Side-chain substitutions in a nanobody against a Psychrobacter ribonuclease P protein

The site on this target, the protein component of ribonuclease P from Psychrobacter, poses a problem of mixed chemistry. An acidic loop with exposed backbone lies beside nonpolar side chains and a helix bearing both charges, and one binding surface must accommodate them all. Nothing here is measured: the structures and all changes in binding are a model's predictions.

Target sequence: MTDYCYPKAKRLLKPAEFKPVFNQPLFKVHQTHFMAFAYDSDHLQARLGMAITKKKIPTAVARNTIKRIIREQFRHTHAQLPALDVVFILKKSTKALSNEQMRQEISDILSKVISKQRRATAADVKHKDK

Starting nanobody sequence: QVQLQESGGGLVQAGGSLRLSCAASGTGFIILKAGWYRQAPGKEREFVATIRRSGITKYADSVKGRFTISRDNAKNTVYLQMNSLKPEDTAVYYCAVLVVLLGGSYTEEVYWGQGTQVTVSS

Modelled complex:
């Protein structure tokens, strides 16, 4: 049986997909070392982007560890996430953080994405009368 | 839950117009985003148009300037006005909506219609 679904990428891969997220975000969420941009795209589910640079994290092993933690937290939270493109970047090196500390910042960012969108939606419902 | 009903399809000559409707029924939801997608025989389903909660629209290049997506929140209905139709527009057209369900935890859900046939003769 052939699936007839439109293409559903849960990840941003191409530079052109990142550009609008950085230029016109709906909002940003900060933690000490991590932050995320949230963008209201034309997709119907949450998508993950990661821009973890060599300048902040020189080794590929460390970058891959960070990306794995982000993917795991995104996957765990996906059912509750609003249909936004969420792009993670680093504000500063995480060299001094344990994996658990990184996980906690990323989890807190995702929780704030959910709560910010929930509050914005609730406000819109209130003002529209119908 | 939420049920979608597409209507407005049919047979039309090239250059003609059709207006598709997608009415969402049920209780306890708000439409956050909506879109139209189409599938021609032997091809994959492709994006046609979306309208975001903010009112921002996006169109496939093949339909820009000819198709207009709109929404009527009071009726929970999404429309696709199709002008200057071409034989290449022949397909089954599907509506999709992203809704938030009210009365509990914030939950966004996607619903799809069953499709409506549009046939454009030369």
């Amino acid at each position: 049986m052939t699936d007839y679904c439109y293409p559903k990428a849960k990840r941003l891969l191409k530079p052109a997909e990142f550009k609008p997220v950085f230029n016109q975000p709906l909002f940003k969420v900060h933690q000490t070392h991590f932050m995320a941009f949230a963008y209201d795209s034309d997709h119907l589910q949450a998508r993950l982007g990661m821009a973890i640079t060599k300048k902040k994290i020189p080794t590929a092993v460390a970058r891959n560890t960070i990306k794995r933690i982000i993917r795991e937290q995104f996957r765990h939270t996906h059912a509750q996430l609003p249909a936004l493109d969420v792009v993670f970047i680093l504000k500063k090196s995480t060299k001094a953080l344990s994996n658990e500390q990184m996980r906690q910042e990323i989890s807190d960012i995702l929780s704030k994405v959910i709560s910010k969108q929930r509050r914005a939606t609730a406000a819109d419902v209130k003002h529209k009368d119908k | 839950q939420v049920q979608l009903q597409e209507s407005g399809g049919g047979l039309v000559q090239a250059g003609g117009s059709l207006r598709l409707s997608c009415a969402a029924s049920g209780t306890g939801f708000i439409i956050l985003k909506a879109g139209w997608y189409r599938q021609a025989p032997g091809k994959e389903r492709e994006f046609v148009a979306t309208i975001r909660r903010s009112g921002i629209t996006k169109y496939a290049d093949s339909v820009k300037g000819r198709f207009t997506i709109s929404r009527d929140n009071a009726k929970n209905t999404v429309y696709l006005q199709m002008n200057s139709l071409k034989p290449e527009d022949t397909a089954v057209y599907y509506c999709a909506v992203l809704v938030v369900l009210l009365g509990g935890s914030y939950t966004e859900e996607v619903y799809w219609g069953q499709g409506t046939q549009v046939t454009v003769s030369s």

Numbering runs sequentially along each chain and follows no antibody scheme. Substituted residues belong to the binder, and the residues they contact belong to the target. Each design is compared with the parent sequence, the best obtained up to that point.

The first design changes Ile30 to Leu, Lys33 to Asn, Arg52 to Trp and Tyr106 to Trp. Ile30 rests against target Val125, and Tyr106 against Arg118 and Thr121. Lys33 forms a salt bridge with Asp40, touches Leu44 and hydrogen bonds to the backbone of Ser41, His43 and Ala83, while Arg52 lies along Asp40 and Ser41. Computed binding falls sharply, and no reliable pose emerges. Removing positive charges beside the acidic loop is a plausible cause.

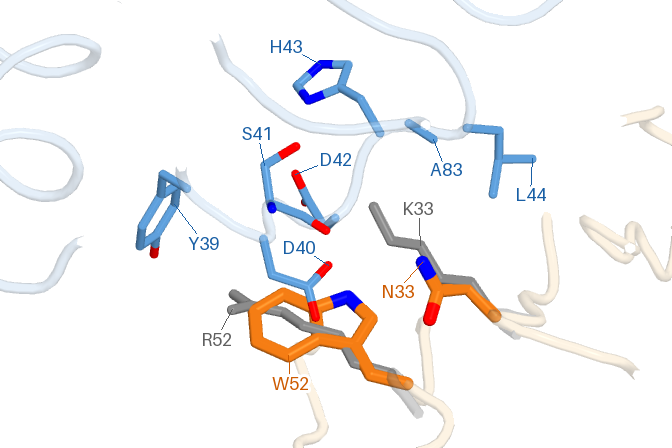
Arg52 to Trp and Lys33 to Asn, overlaid on the earlier pose near target Asp40 to Leu44, with old side chains gray, new ones orange and target residues blue. Only one of the repeated predictions is pictured each time, with dashes for its possible hydrogen bonds; the text goes by what most predictions agree on, which may be fewer bonds.

The next design combines Ile30 to Thr with three CDR3 substitutions: Ala96 to Leu, Leu98 to Val and Val110 to Asn. The original residues make nonpolar contacts, Ile30 with target Val125, Leu98 with Ala83, and Val110 and, faintly, Ala96 with Leu44. Computed binding goes far down, leaving the placement uncertain. Polar groups may suit these contacts poorly, or Leu96 may crowd Leu44.

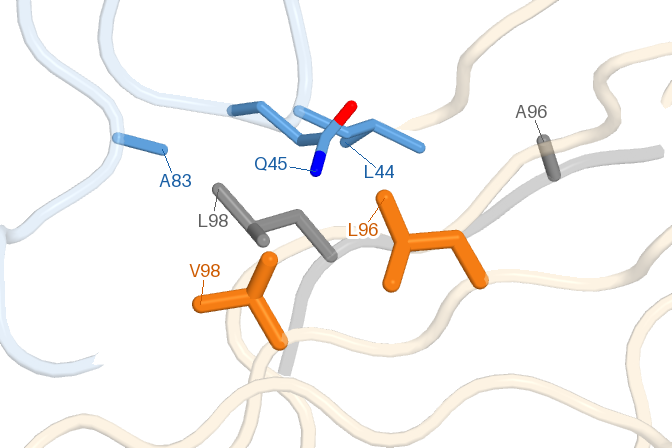
Leu98 to Val and Ala96 to Leu beside target Leu44, Gln45 and Ala83.

Another design changes Leu32 to Lys, Arg52 to Glu, Arg53 to Val and Tyr106 to Phe. Leu32 grazes target Thr121, Arg52 hydrogen bonds to the Asp40 backbone, Arg53 pairs with Asp124, and Tyr106 meets Arg118 and Thr121. The result is a large drop in computed binding, with no dependable pose. Glu52 would bring a negative charge toward Asp40 and Asp42, although its effect is not isolated.

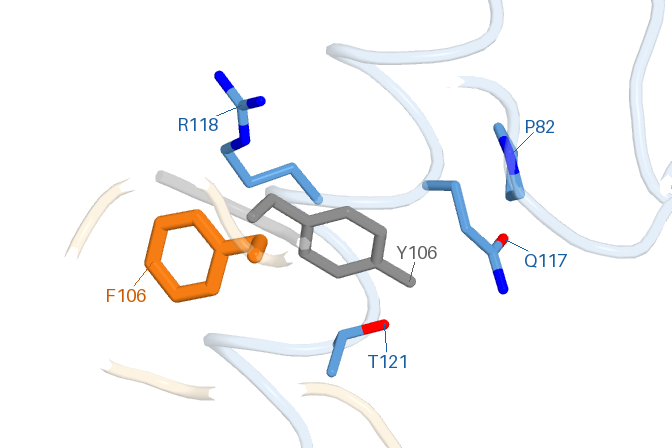
Tyr106 to Phe, overlaid on the earlier pose near target Gln117, Arg118 and Thr121.

Ile30 to Val, Arg52 to Pro, Arg53 to Ser and Tyr106 to Lys together alter the contacts with target Val125, Asp40, Asp124 and Arg118, respectively. Computed binding goes down steeply, and the model cannot settle on a complex. Proline cannot donate a hydrogen bond and Lys106 could repel Arg118, so either may contribute.

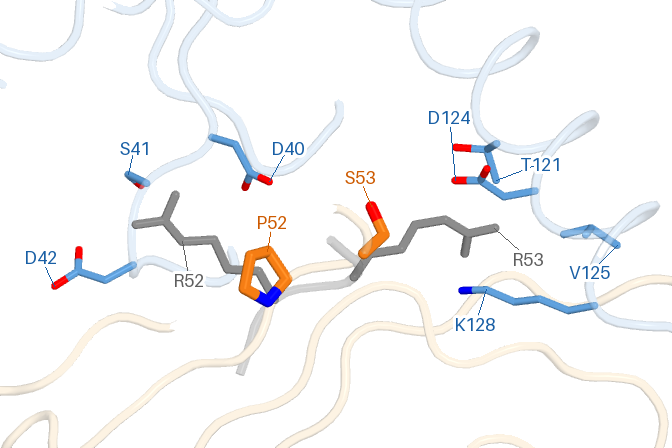
Arg52 to Pro and Arg53 to Ser with target Asp40, Asp42 and Asp124.

Thr107 to Ile changes a CDR3 residue that has no persistent contact with the target. Computed binding goes up, and this design becomes the parent sequence. Ile107 likewise has no stable partner, and binder Lys33 loses its contact with target Leu44, so the contacts do not explain the gain.

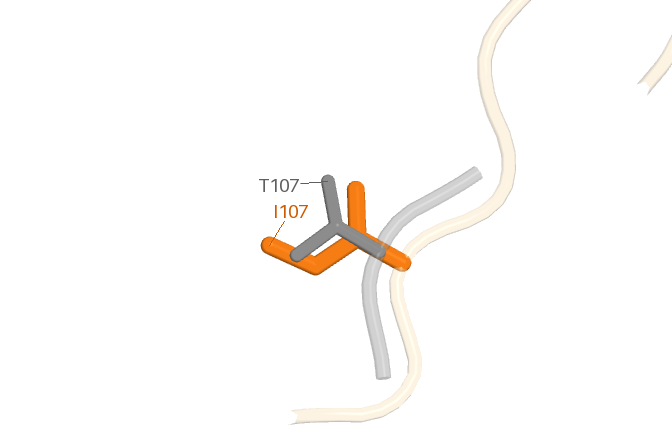
Thr107 to Ile, with no target residue near enough to be drawn.

Arg53 to Tyr replaces a CDR2 residue that forms a salt bridge with target Asp124 but also sits near the like charge of Lys128. Computed binding goes down. The tyrosine lies against Asp124, Val125 and Lys128, and binder Lys33 regains Leu44. The ion pair appears to be worth more in this pose than the added packing.

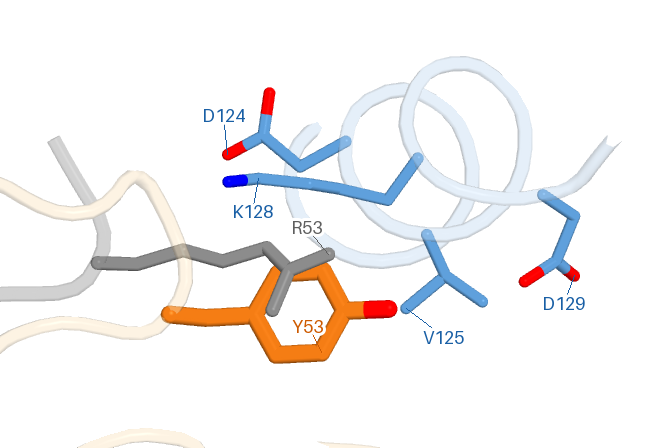
Arg53 to Tyr among target Asp124, Val125, Lys128 and Asp129.

Leu102 to Lys and Gly104 to Asn modify CDR3, where the leucine touches target Val125 and the glycine backbone hydrogen bonds to Arg118. Computed binding is about level, and the parent sequence stays. Lys102 only brushes Asp129, and Asn104 has no lasting contact. The pose shifts, with binder Tyr106 giving up Arg118 and a hydrogen bond to Thr121 for Ala122 and Val125, which may offset the losses.

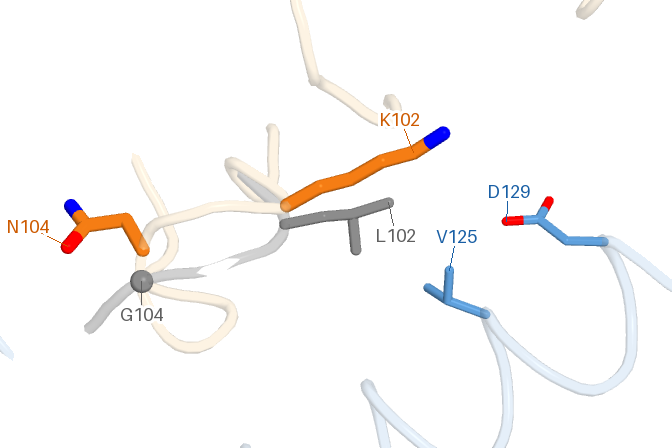
Leu102 to Lys and Gly104 to Asn near target Val125 and Asp129.

Ile31 to Ala is paired with Leu98 to Phe. Ile31 makes no regular target contact, and Leu98 now lies just within reach of Leu44 and Ala83. Computed binding drops heavily, and no trustworthy pose remains. The aromatic ring may be too bulky here, or alanine may deprive CDR1 of internal support.

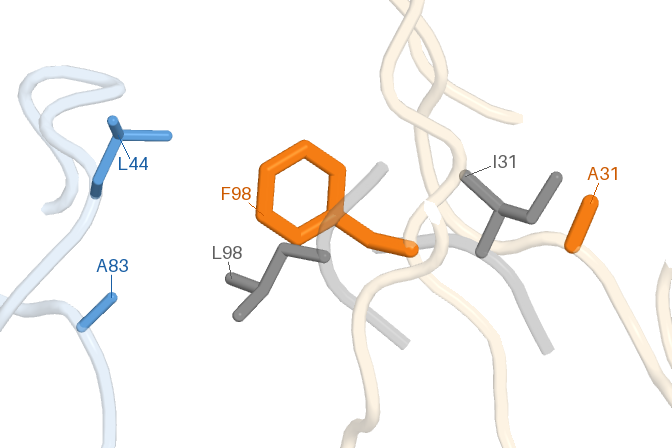
Leu98 to Phe and Ile31 to Ala, with target Leu44 and Ala83.

Lys58 to Arg keeps the charge of a CDR2 residue that, in the current parent sequence, leans on target Asp42. Computed binding holds steady, and the substitution is not retained. Arg58 adds a salt bridge with Asp42, which suggests that an ion pair from this position is worth little.

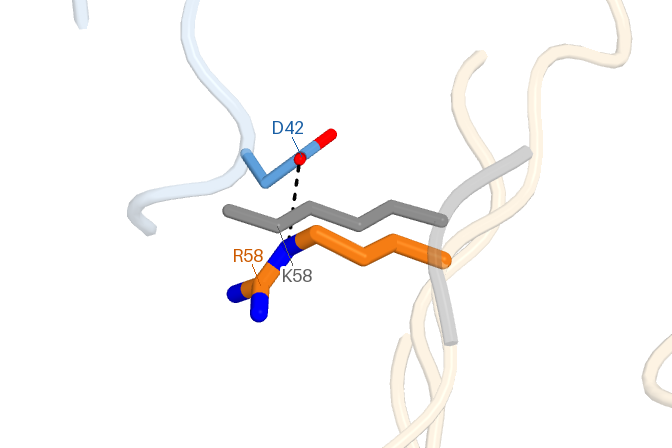
Lys58 to Arg beside target Asp42.

Arg52 to Thr shortens the side chain that lies along target Asp40 and Ser41 and hydrogen bonds to the Asp40 backbone. Computed binding goes down. Thr52 keeps only a marginal contact with Asp40. This lone substitution supports the inference that arginine's reach and charge suit the acidic loop.

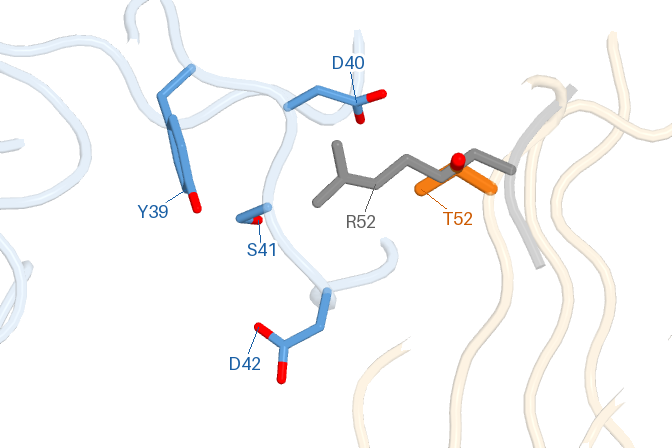
Arg52 to Thr facing target Tyr39 to Asp42.

Ile31 to Phe and Arg52 to Glu combine a change at a position with no fixed partner and a charge reversal beside target Asp40 and Ser41. A large fall in computed binding follows, without a credible pose. Repulsion from the aspartates would fit both designs containing Glu52, but Phe31 may share the blame.

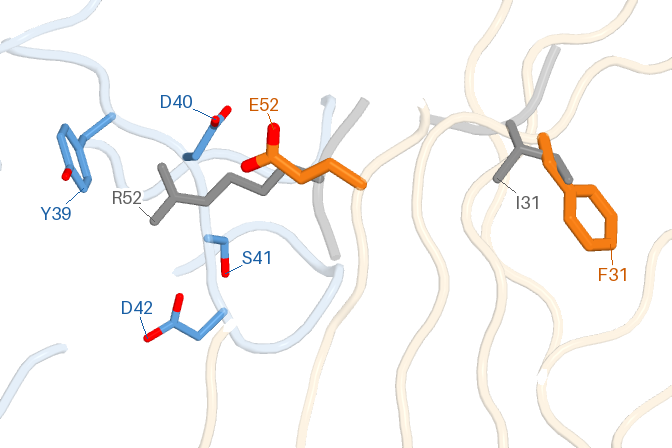
Arg52 to Glu and Ile31 to Phe, with target Asp40, Ser41 and Asp42.

Phe29 to Gln and Val100 to Ser make two nonpolar positions polar. Phe29 has no consistent target contact, and Val100 only skims Thr121. Computed binding is essentially unchanged, so the parent sequence stands. The new residues are similarly peripheral, which probably explains the tolerance. New hydrogen bonds from binder Arg52 to Tyr39, Arg53 to Thr121 and Gly103 to Arg118 bring no net benefit.

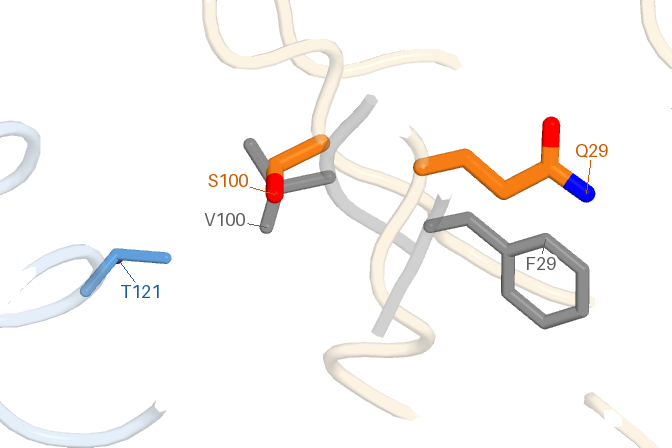
Val100 to Ser and Phe29 to Gln, with target Thr121.

A broader design changes Lys58 to Ala, Leu98 to Val, Tyr106 to His and Glu108 to Leu. Lys58 touches target Asp42, and Leu98 lightly meets Leu44 and Ala83. Tyr106 lies against Gln117, Arg118 and Thr121, hydrogen bonding to the threonine, while Glu108 contacts Pro82 and hydrogen bonds to the Ala83 backbone. Computed binding goes up, and all four substitutions enter the parent sequence.

In the shifted pose, Leu108 spans target Pro82, Gln117, Arg118 and Thr121, taking over the surface that the tyrosine covered, while His106 meets Ala122. Val98 fits against Leu44 and Pro82, and Ala58 still touches Asp42. Binder Lys33 trades its hydrogen bonds to His43 and Ala83 for packing with Leu44 and Ala83. Better nonpolar fit is a likely reason, but no single substitution can be credited. Val98 also appears in the second design, so its value may depend on its neighbors.

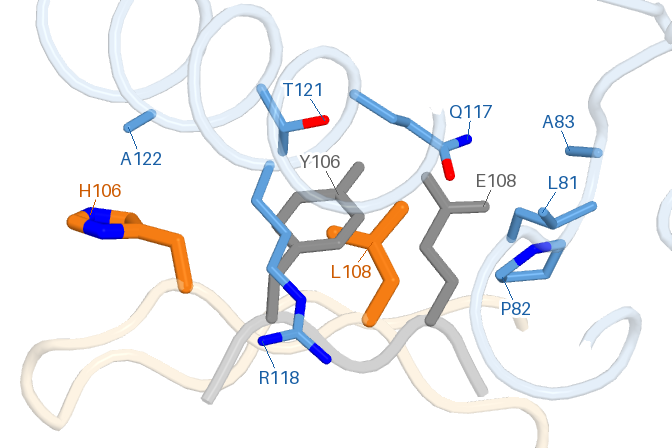
Glu108 to Leu and Tyr106 to His near target Pro82, Gln117, Arg118, Thr121 and Ala122.

Gly35 to Pro and Val110 to Leu enlarge residues that, respectively, graze target Leu44 and rest against Pro82. Computed binding goes down by a wide margin, and the pose is unresolved. Proline may distort the binder's strand at the end of CDR1, and leucine may crowd the interface.

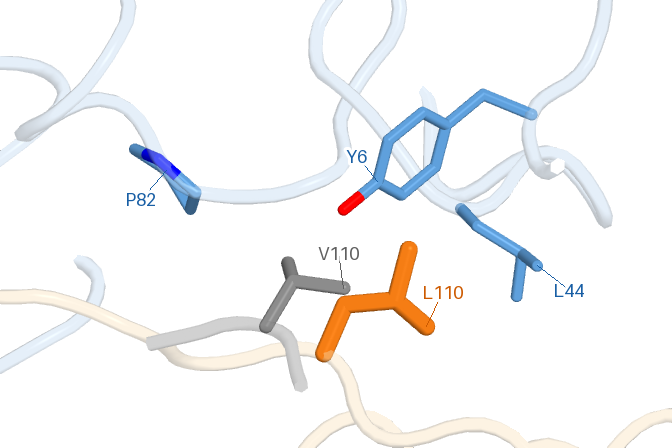
Val110 to Leu with target Tyr6, Leu44 and Pro82.

Ile30 to Val and Val98 to Ala trim the side chains that touch target Val125 and the Leu44 and Pro82 pair, respectively. Computed binding goes down. Val30 no longer holds Val125, Ala98 scarcely reaches Leu44, and binder Leu32 and Thr50 lose contacts too. The smaller residues probably leave gaps that a new contact between binder Val100 and target Val125 does not make up for.

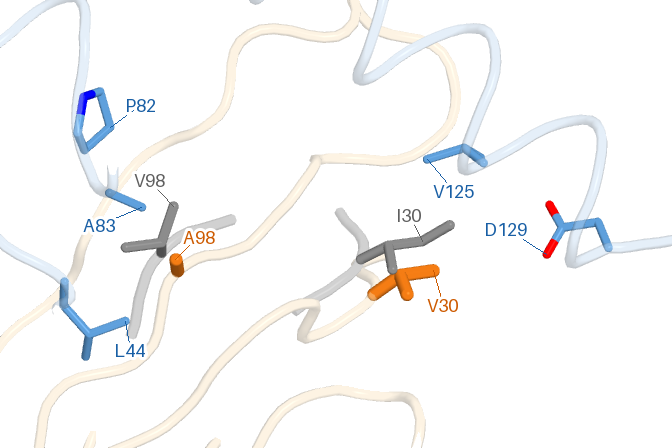
Val98 to Ala and Ile30 to Val with target Leu44, Pro82 and Val125.

Ile31 to Val and Glu109 to Lys change two residues without sustained target contacts. Computed binding goes up, and both are kept. Val31 still has no partner, and Lys109 makes slight contact with Pro82. Binder Arg45, in the framework, exchanges a hydrogen bond to the target Cys5 backbone for contact with Pro7. These small differences do not clearly account for the gain.

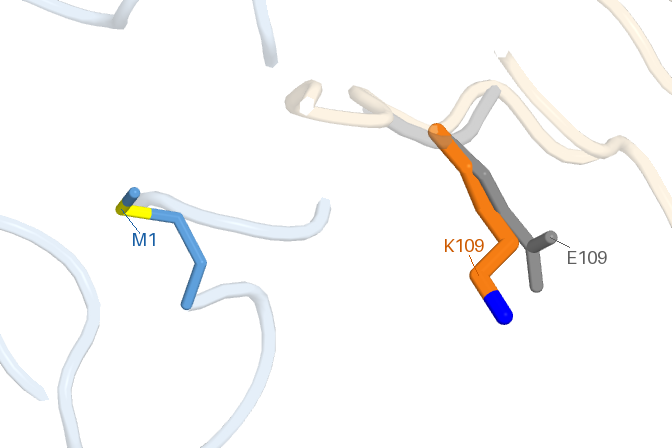
Glu109 to Lys with target Met1.

This last design is the best overall, with a confidently modelled interface and computed binding far above that of the start. It carries Ile31 to Val, Lys58 to Ala, Leu98 to Val, Tyr106 to His, Thr107 to Ile, Glu108 to Leu and Glu109 to Lys.

Final nanobody sequence: QVQLQESGGGLVQAGGSLRLSCAASGTGFIVLKAGWYRQAPGKEREFVATIRRSGITAYADSVKGRFTISRDNAKNTVYLQMNSLKPEDTAVYYCAVVVVLLGGSHILKVYWGQGTQVTVSS

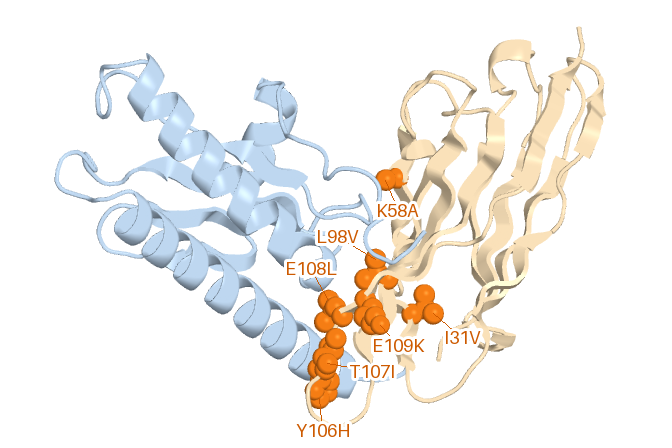
The final complex, with the target pale blue, the binder pale orange and side chains that differ from the start as orange spheres.

The predictions favor long, positively charged side chains facing the target's acidic loop. Binder Arg52 pairs with Asp40 and Asp42 in the final model and has the most direct support. Lys33 also pairs with Asp40, though it is never varied alone, and position 58 needs no charge. Arginine is preferred to tyrosine at 53, although its salt bridge with Asp124 is not among the final contacts.

Elsewhere the predictions favor aliphatic side chains of moderate size: binder Val98 and Val110 around target Leu44 and Pro82, Leu108 between Pro82 and the helix, Ile107 at Arg118 and Ile30 at Val125. Framework Tyr37, Phe47 and Trp112 add untested contacts with target Leu44, His43 and Tyr6, while binder positions 29 and 100 tolerate polar residues. The choices to avoid are a short or acidic residue at 52 and, on evidence from combined substitutions only, proline at 35, extra bulk at 96, 98 or 110, and trimming Ile30 and Val98.